Student: The target is a bacterial Phage-Barnase-EndoU-ColicinE5/D-RelE like nuclease 2 domain-containing protein.

Target sequence: MTKLRCPFLHGEVEFTNERERHIREKHPDLLPQYREYLSHTLADPDEVRRDARFPNSLLFSHWFPDLKGGKFVVVVVVADPAPSDRHWIVTAYVARQLSGGIVEWTRP

Starting nanobody, numbered sequentially along the chain: QLQLVESGGGLVQAGGSLRLSCTASGSVAYIGWFRQGPGKEREFVAYINLPRGSTYYADSVKGRFTISRDNAKNTLYLQMNSLKSEDTAVYYCAAAGARYSARLVWGKGTRVTVSS

A model of the two together, with the target as the first chain:
Amino acid sequence: MTKLRCPFLHGEVEFTNERERHIREKHPDLLPQYREYLSHTLADPDEVRRDARFPNSLLFSHWFPDLKGGKFVVVVVVADPAPSDRHWIVTAYVARQLSGGIVEWTRP
Amino acid sequence: QLQLVESGGGLVQAGGSLRLSCTASGSVAYIGWFRQGPGKEREFVAYINLPRGSTYYADSVKGRFTISRDNAKNTLYLQMNSLKSEDTAVYYCAAAGARYSARLVWGKGTRVTVSS
Repeated sequence: MTKLRCPFLHGEVEFTNERERHIREKHPDLLPQYREYLSHTLADPDEVRRDARFPNSLLFSHWFPDLKGGKFVVVVVVADPAPSDRHWIVTAYVARQLSGGIVEWTRP
Repeated sequence: QLQLVESGGGLVQAGGSLRLSCTASGSVAYIGWFRQGPGKEREFVAYINLPRGSTYYADSVKGRFTISRDNAKNTLYLQMNSLKSEDTAVYYCAAAGARYSARLVWGKGTRVTVSS
């Protein structure tokens, strides 16, 4: 298990080996090759959105011009139920454009 | 603990108006309204980013609902105009506190019934 820095959440986000294997299986165009982009997206996002259907879920995104000619990486983070302070990565993927959710922050 | 208390729900005729209130017991950075209609999933209604003053609305309510805040009272309002039967729902206030988190704090909800 790895913990990744996330300034927006004032701490770290857990990235389990099981979740990493899941992303490798479902999104081989992201992992393992672009794991550093996933880390970067949490550390320095371009935009943070809240999932309107699953509102304890946040979407962190960052544009990478060298990723397949320019794509976003999106990292989906959820919180455990109270009283836990745990946040963890559910999934991550490559996207041509961002859609859905409620924008809570955009890089100025 | 951050607590949110909604009020202002009730029975209203279609085409009518209603104002919901949500009072927060502490500092919030993001606060807004969600609703759950009979037999439906909970859906986003309106949200305000308090540091920037930006507002966001679901397409279904845009132009009819207005979110606003009274800074002195630490209270969020949802002005609902031109109400339709489809707006019938339990309306929930939800907020992220001053320490930003994926977990929202939720109020208990206030019921709005729009009759034709």

Tutor: The structures and binding outcomes here are computed predictions, not measurements.

Student: The first candidate is Y56L/R99Q. Binder Tyr56 rests on target Ile102 and Val103 and hydrogen-bonds to the Val103 backbone, while binder Arg99 touches target His10. Where does it stand against the starting design, our template?

Tutor: Far behind in predicted binding, with no reliable bound pose. Leucine cannot make tyrosine's side-chain hydrogen bond, which may matter, but either change could be responsible.

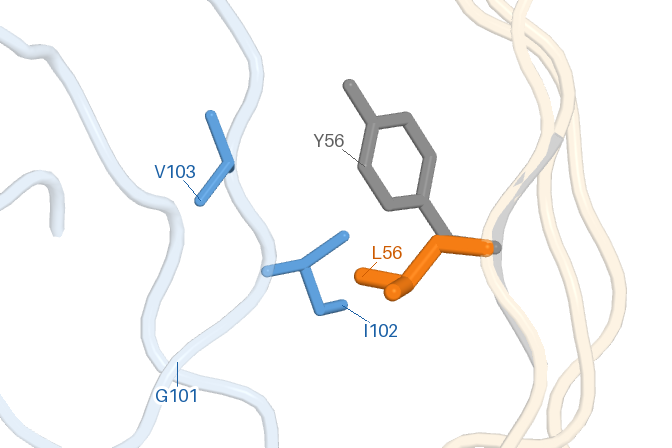
Y56L overlaid on the earlier pose near target Ile102 and Val103, with the old side chain gray, the new one orange and target residues blue. Throughout, dashed lines are the polar contacts of just the one model drawn; the discussion ignores those that don't recur across predictions.

Student: In I31M/Y100N, binder Ile31 has no steady target contact, while Tyr100 lies against target Phe8, Leu9, Leu58 and Glu104, hydrogen-bonding to the last. Is this a worse binder than the template?

Tutor: Yes, it is predicted to bind far worse, and its placement is uncertain. Asparagine may be too small for that largely hydrophobic patch, though its effect is not separated from the methionine's.

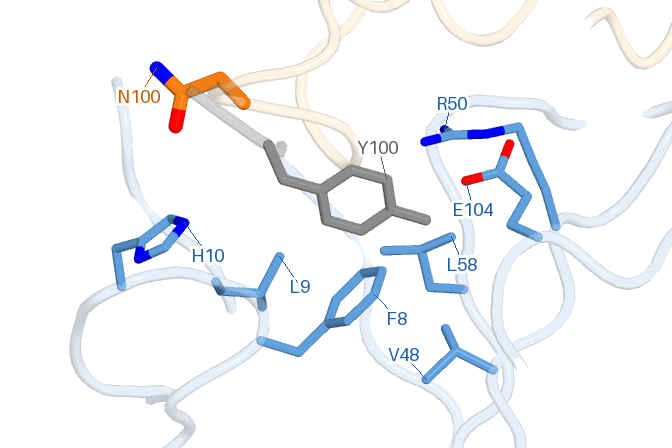
Y100N beside target Phe8, Leu9, Leu58 and Glu104.

Student: Binder Arg103 touches target Asn56 and Ala82 and hydrogen-bonds to the backbones of Asp80 and Ser84. Give me a call on R103G: keep, cut, or indifferent?

Tutor: Cut; predicted binding worsens sharply, and no convincing complex emerges. Glycine removes the side chain that spans this target loop and probably loosens the binder's own loop too.

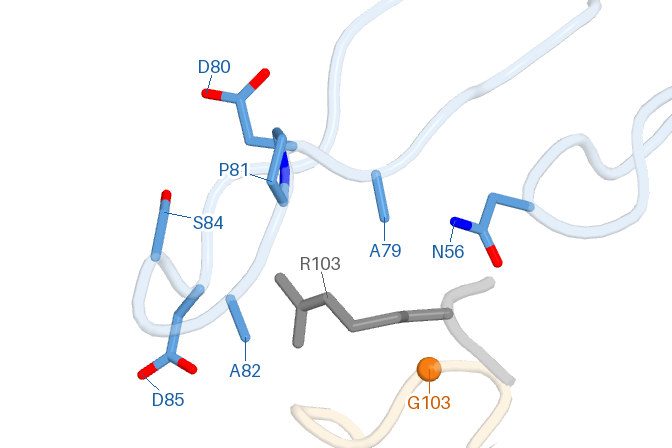
R103G overlaid on the earlier pose near target Asn56, Asp80, Ala82 and Ser84.

Student: Y100K alone replaces the binder tyrosine that meets target Phe8, Leu9, Leu58 and Glu104. Is it predicted to improve on the template?

Tutor: No, it is a large step backward, without a dependable pose. Lysine has length but lacks a flat surface, which this patch may need.

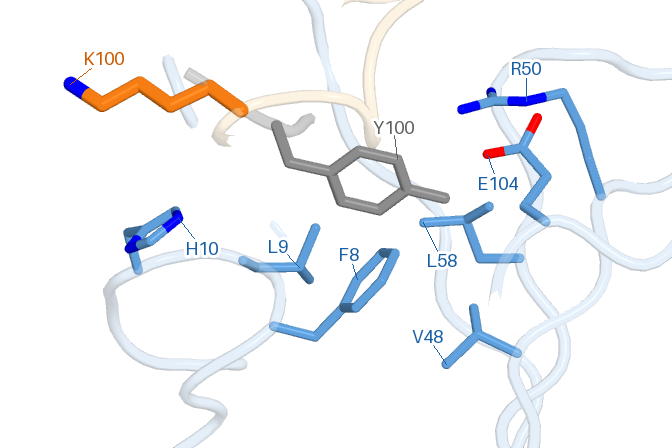
Y100K beside target Phe8, Leu9, Leu58 and Glu104.

Student: Y100D/A102S changes that tyrosine along with binder Ala102, which nestles against target Leu58 and Ala79 while its backbone bonds to Arg50 and His87. Does this strengthen binding?

Tutor: No, modelled binding gets much weaker, and the new contacts cannot be assigned. Aspartate could repel target Glu104, and serine puts a hydroxyl beside nonpolar groups. Either might contribute.

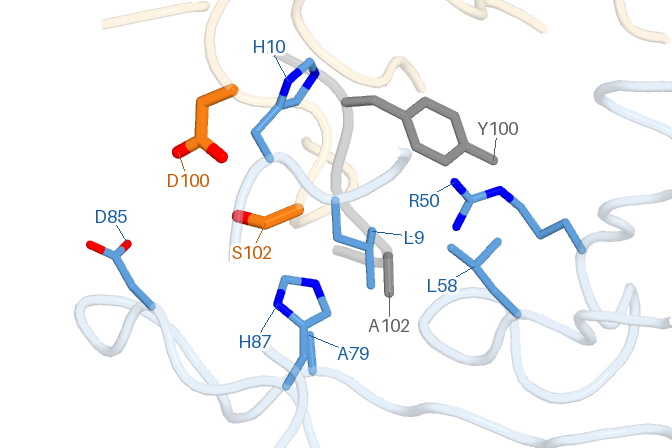
Y100D/A102S overlaid on the earlier pose near target Leu9, Arg50, Leu58, Ala79 and His87.

Student: Y47K/A102Y alters the same alanine plus binder Tyr47, which contacts target Ile102 and hydrogen-bonds to Glu104. Does it make the binder stickier?

Tutor: No, much less sticky by prediction, with no settled way of docking. Tyrosine may overfill the alanine's space, while lysine gives up a ring against target Ile102. The starting design remains the template.

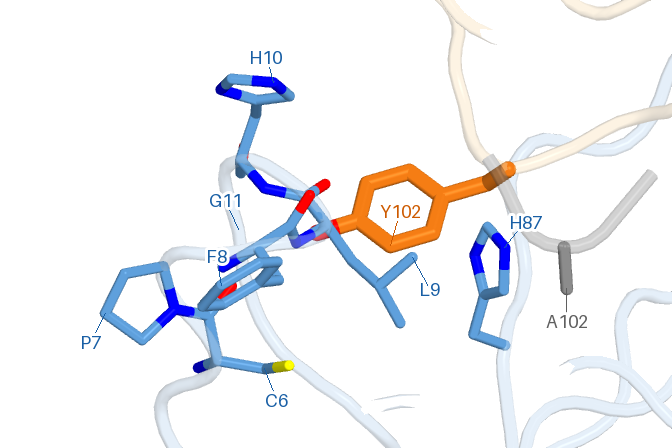
A102Y overlaid on the earlier pose near target Phe8, Leu9, His10 and His87.

Student: Y47H/Y100R replaces two binder tyrosines, one on target Ile102, the other on the patch around Phe8, and both bonded to Glu104. Where does it stand relative to the template?

Tutor: Ahead in predicted binding, so it becomes the template. Binder His47 still touches target Ile102 and now hydrogen-bonds to the Val103 backbone. Binder Arg100 leans on target Phe8, perhaps using the flat guanidinium group that lysine lacks. Binder Tyr30 gains contact with target Arg50 but loses its bond to the Glu104 backbone. This comparison cannot credit either change alone.

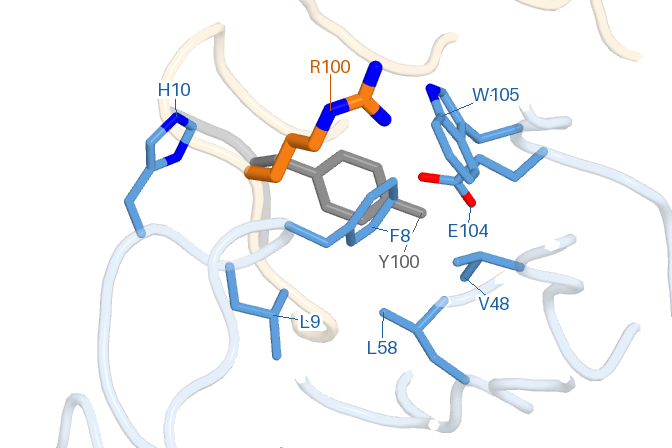
Y100R beside target Phe8, Leu9, Leu58 and Glu104.

Student: H47Y restores tyrosine where the binder's histidine meets target Ile102 and the Val103 backbone. Is that a worse binder than the template?

Tutor: Yes, it is expected to bind worse. Tyr47 touches target Arg50, Ile102 and Glu104, hydrogen-bonding to both charged residues. Binder Tyr56 picks up the bond to target Val103 and binder Arg103 pairs with target Asp85, but binder Tyr30 leaves target Arg50. Those gains make the result hard to explain from contacts; the smaller ring may simply fit better. His47 stays, as the preferred residue alongside Arg100.

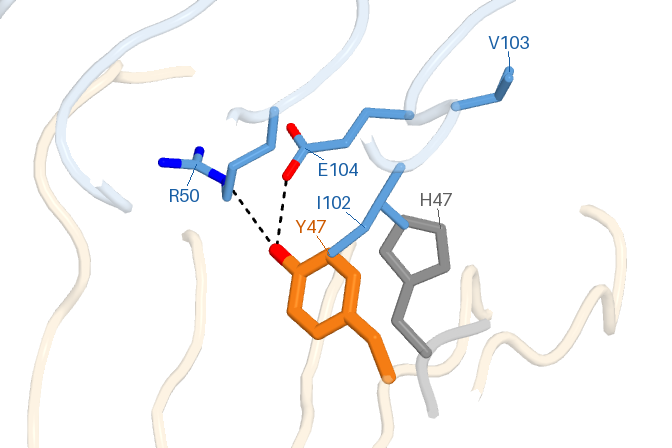
H47Y beside target Arg50, Ile102, Val103 and Glu104.

Student: Binder Leu104 sits against target Arg50 and Pro55, with its backbone bonded to Asn56. Is L104Q a keep, a cut, or indifferent?

Tutor: Cut; computed binding falls steeply, and no pose is trustworthy. A polar amide probably suits the proline ring and arginine's hydrocarbon stem less well than leucine does.

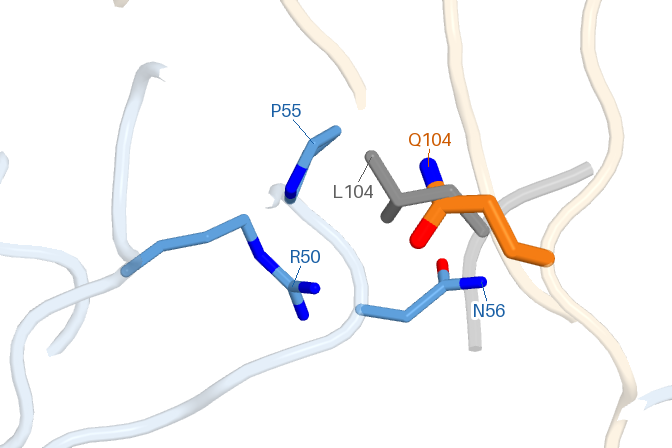
L104Q overlaid on the earlier pose near target Arg50, Pro55 and Asn56.

Student: L104W puts tryptophan in place of that leucine against target Arg50 and Pro55. Is it a predicted improvement?

Tutor: No, a long step backward, again with no clear bound arrangement. Hydrophobicity alone seems insufficient: together with glutamine, this suggests a need for a nonpolar side chain of about leucine's size.

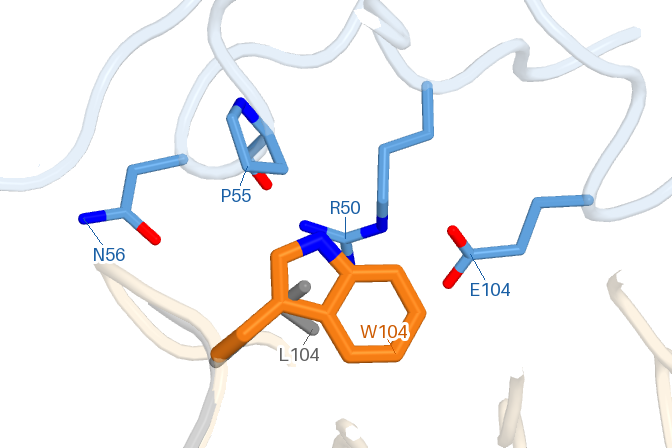
L104W overlaid on the earlier pose near target Arg50, Pro55, Asn56 and Glu104.

Student: Binder Ser101 hydrogen-bonds through its backbone to target Arg50. Does S101V strengthen binding?

Tutor: Yes, it strengthens predicted binding and joins the template. Val101 loses that bond but rests against target His87. Binder Arg52 gains a hydrogen bond to the target Arg107 backbone, and binder Arg103 a salt bridge with target Asp85. Valine offers nonpolar surface to the histidine ring, and its branching may steady the binder loop.

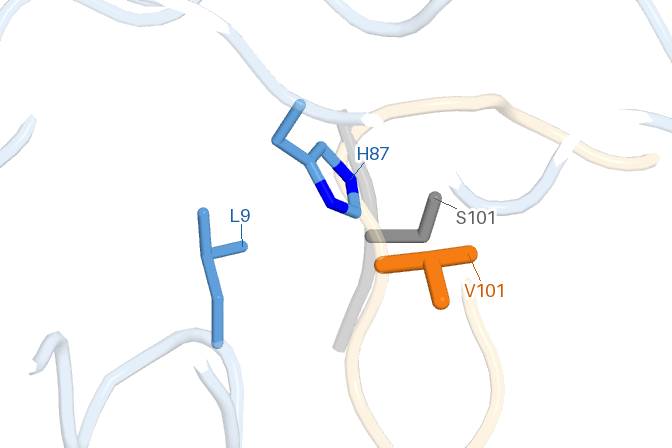
S101V beside target Leu9 and His87.

Student: Binder Tyr30 lies against target Arg50 and Glu104. Does Y30N make the binder stickier?

Tutor: No, it is modelled as far less sticky and cannot be placed with confidence. Asparagine is probably too short to cover those long side chains as the ring does.

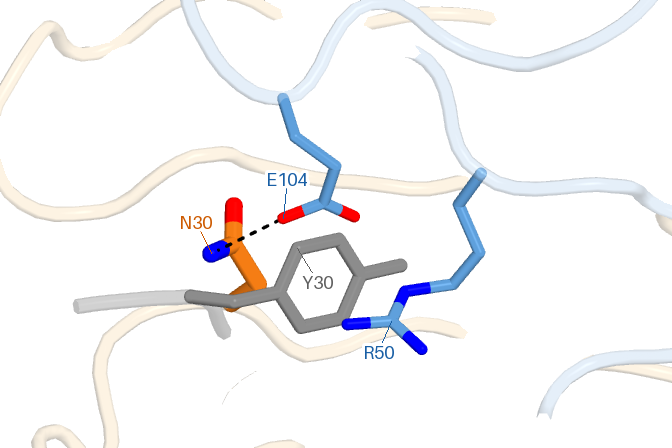
Y30N beside target Arg50 and Glu104.

Student: Y30F/A102K changes that tyrosine and binder Ala102, which touches target Leu58 and makes backbone bonds to Arg50 and His87. Where does it stand against the template?

Tutor: Far behind in the predictions, with its contacts unresolved. Phenylalanine keeps the ring, so crowding by lysine is a plausible cause, but loss of the hydroxyl cannot be excluded.

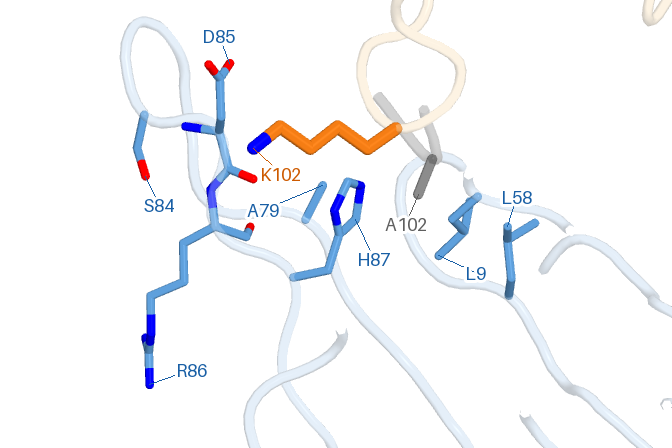
A102K overlaid on the earlier pose near target Leu58, Ala79, Asp85 and His87.

Student: Binder Asn49 only grazes target Val103 through Thr106, while binder Arg103 holds target Asn56, Asp80, Ala82, Ser84 and Asp85. Is the binder worse after N49D/R103K?

Tutor: Yes, predicted binding is far worse, and no credible pose appears. Lysine keeps the charge but may not reproduce arginine's spread of hydrogen bonds, and aspartate brings negative charge near target Glu104. Their shares of the loss are unknown.

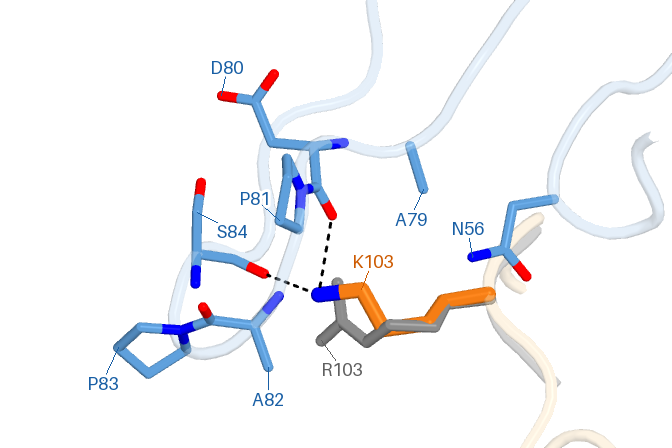
R103K beside target Asn56, Asp80, Ala82 and Ser84.

Student: Binder His47 contacts target Ile102 and bonds to the Val103 backbone. What is the call on H47W: keep, cut, or indifferent?

Tutor: Cut; modelled binding worsens. Trp47 touches target Arg50 and Ile102 and hydrogen-bonds to Glu104. Binder Asn49 and Tyr56 gain bonds to target Glu104 and Val103, respectively. However, binder Tyr30 loses target Arg50, binder Arg52 its bond to target Arg107, and binder Arg100 its contact with target Phe8. As with tyrosine, a larger ring seems to gain local contacts at the expense of fit elsewhere.

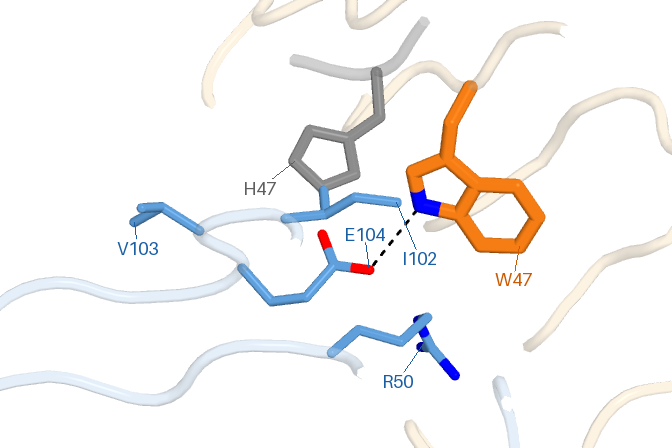
H47W beside target Arg50, Ile102, Val103 and Glu104.

Student: N49H replaces the binder asparagine that skims target Val103 through Thr106. Is it predicted to improve on the template?

Tutor: No, it is a large step backward. His49 presses against target Glu104 and Trp105, while binder Arg52 loses its bond to the target Arg107 backbone. Added bulk may displace the neighbouring loop, though the contacts hardly explain so large a drop.

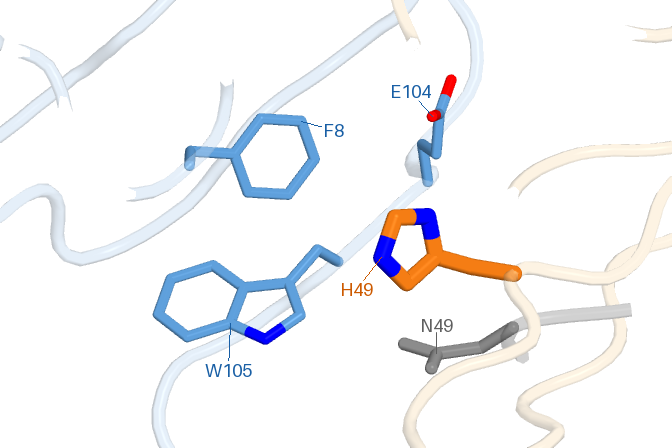
N49H near target Phe8, Glu104 and Trp105, with the old binder overlaid on the new pose.

Student: Which design is best overall?

Tutor: The one carrying Y47H/Y100R/S101V. It is predicted to bind far better than the start, with moderate confidence in its modelled interface.

Final sequence: QLQLVESGGGLVQAGGSLRLSCTASGSVAYIGWFRQGPGKEREFVAHINLPRGSTYYADSVKGRFTISRDNAKNTLYLQMNSLKSEDTAVYYCAAAGARRVARLVWGKGTRVTVSS

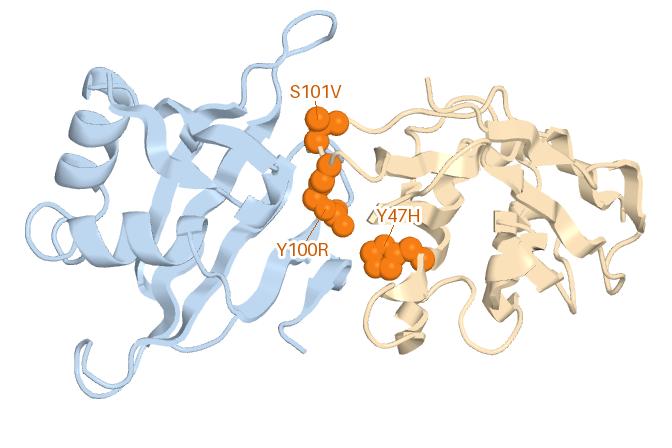
The whole final complex, with the target pale blue, the binder pale orange and side chains that differ from the start as orange spheres.

Student: What does this target want from a binder?

Tutor: The predictions favor a closely fitted binder loop from 100 to 104. They place arginine at 100 against target Phe8, although its advantage over tyrosine is not isolated, and valine at 101 against target His87. At 102 they favor a small alanine beside target Leu58, on evidence from paired changes only. At 103 they favor arginine, reaching the target's Asp80 and Ser84 backbones and the Asp85 charge, and at 104 a medium-sized nonpolar leucine against target Arg50.

Outside that loop, they favor a compact histidine at binder position 47 for target Ile102 and Val103, a small neutral asparagine at 49, and retaining binder Tyr30 and Tyr56. Binder Phe34 and Trp106 cover target Pro55, and binder Phe44 meets target Ala52 and Ile102, though no candidate tests these.

On the binder, the predictions argue against larger rings at 47 and 49, a short polar residue at 30, lysine at 100, removing the side chain at 103, and polar or oversized replacements at 104. Extra hydrogen bonds alone do not ensure better predicted binding; the fit across the whole interface appears to matter more.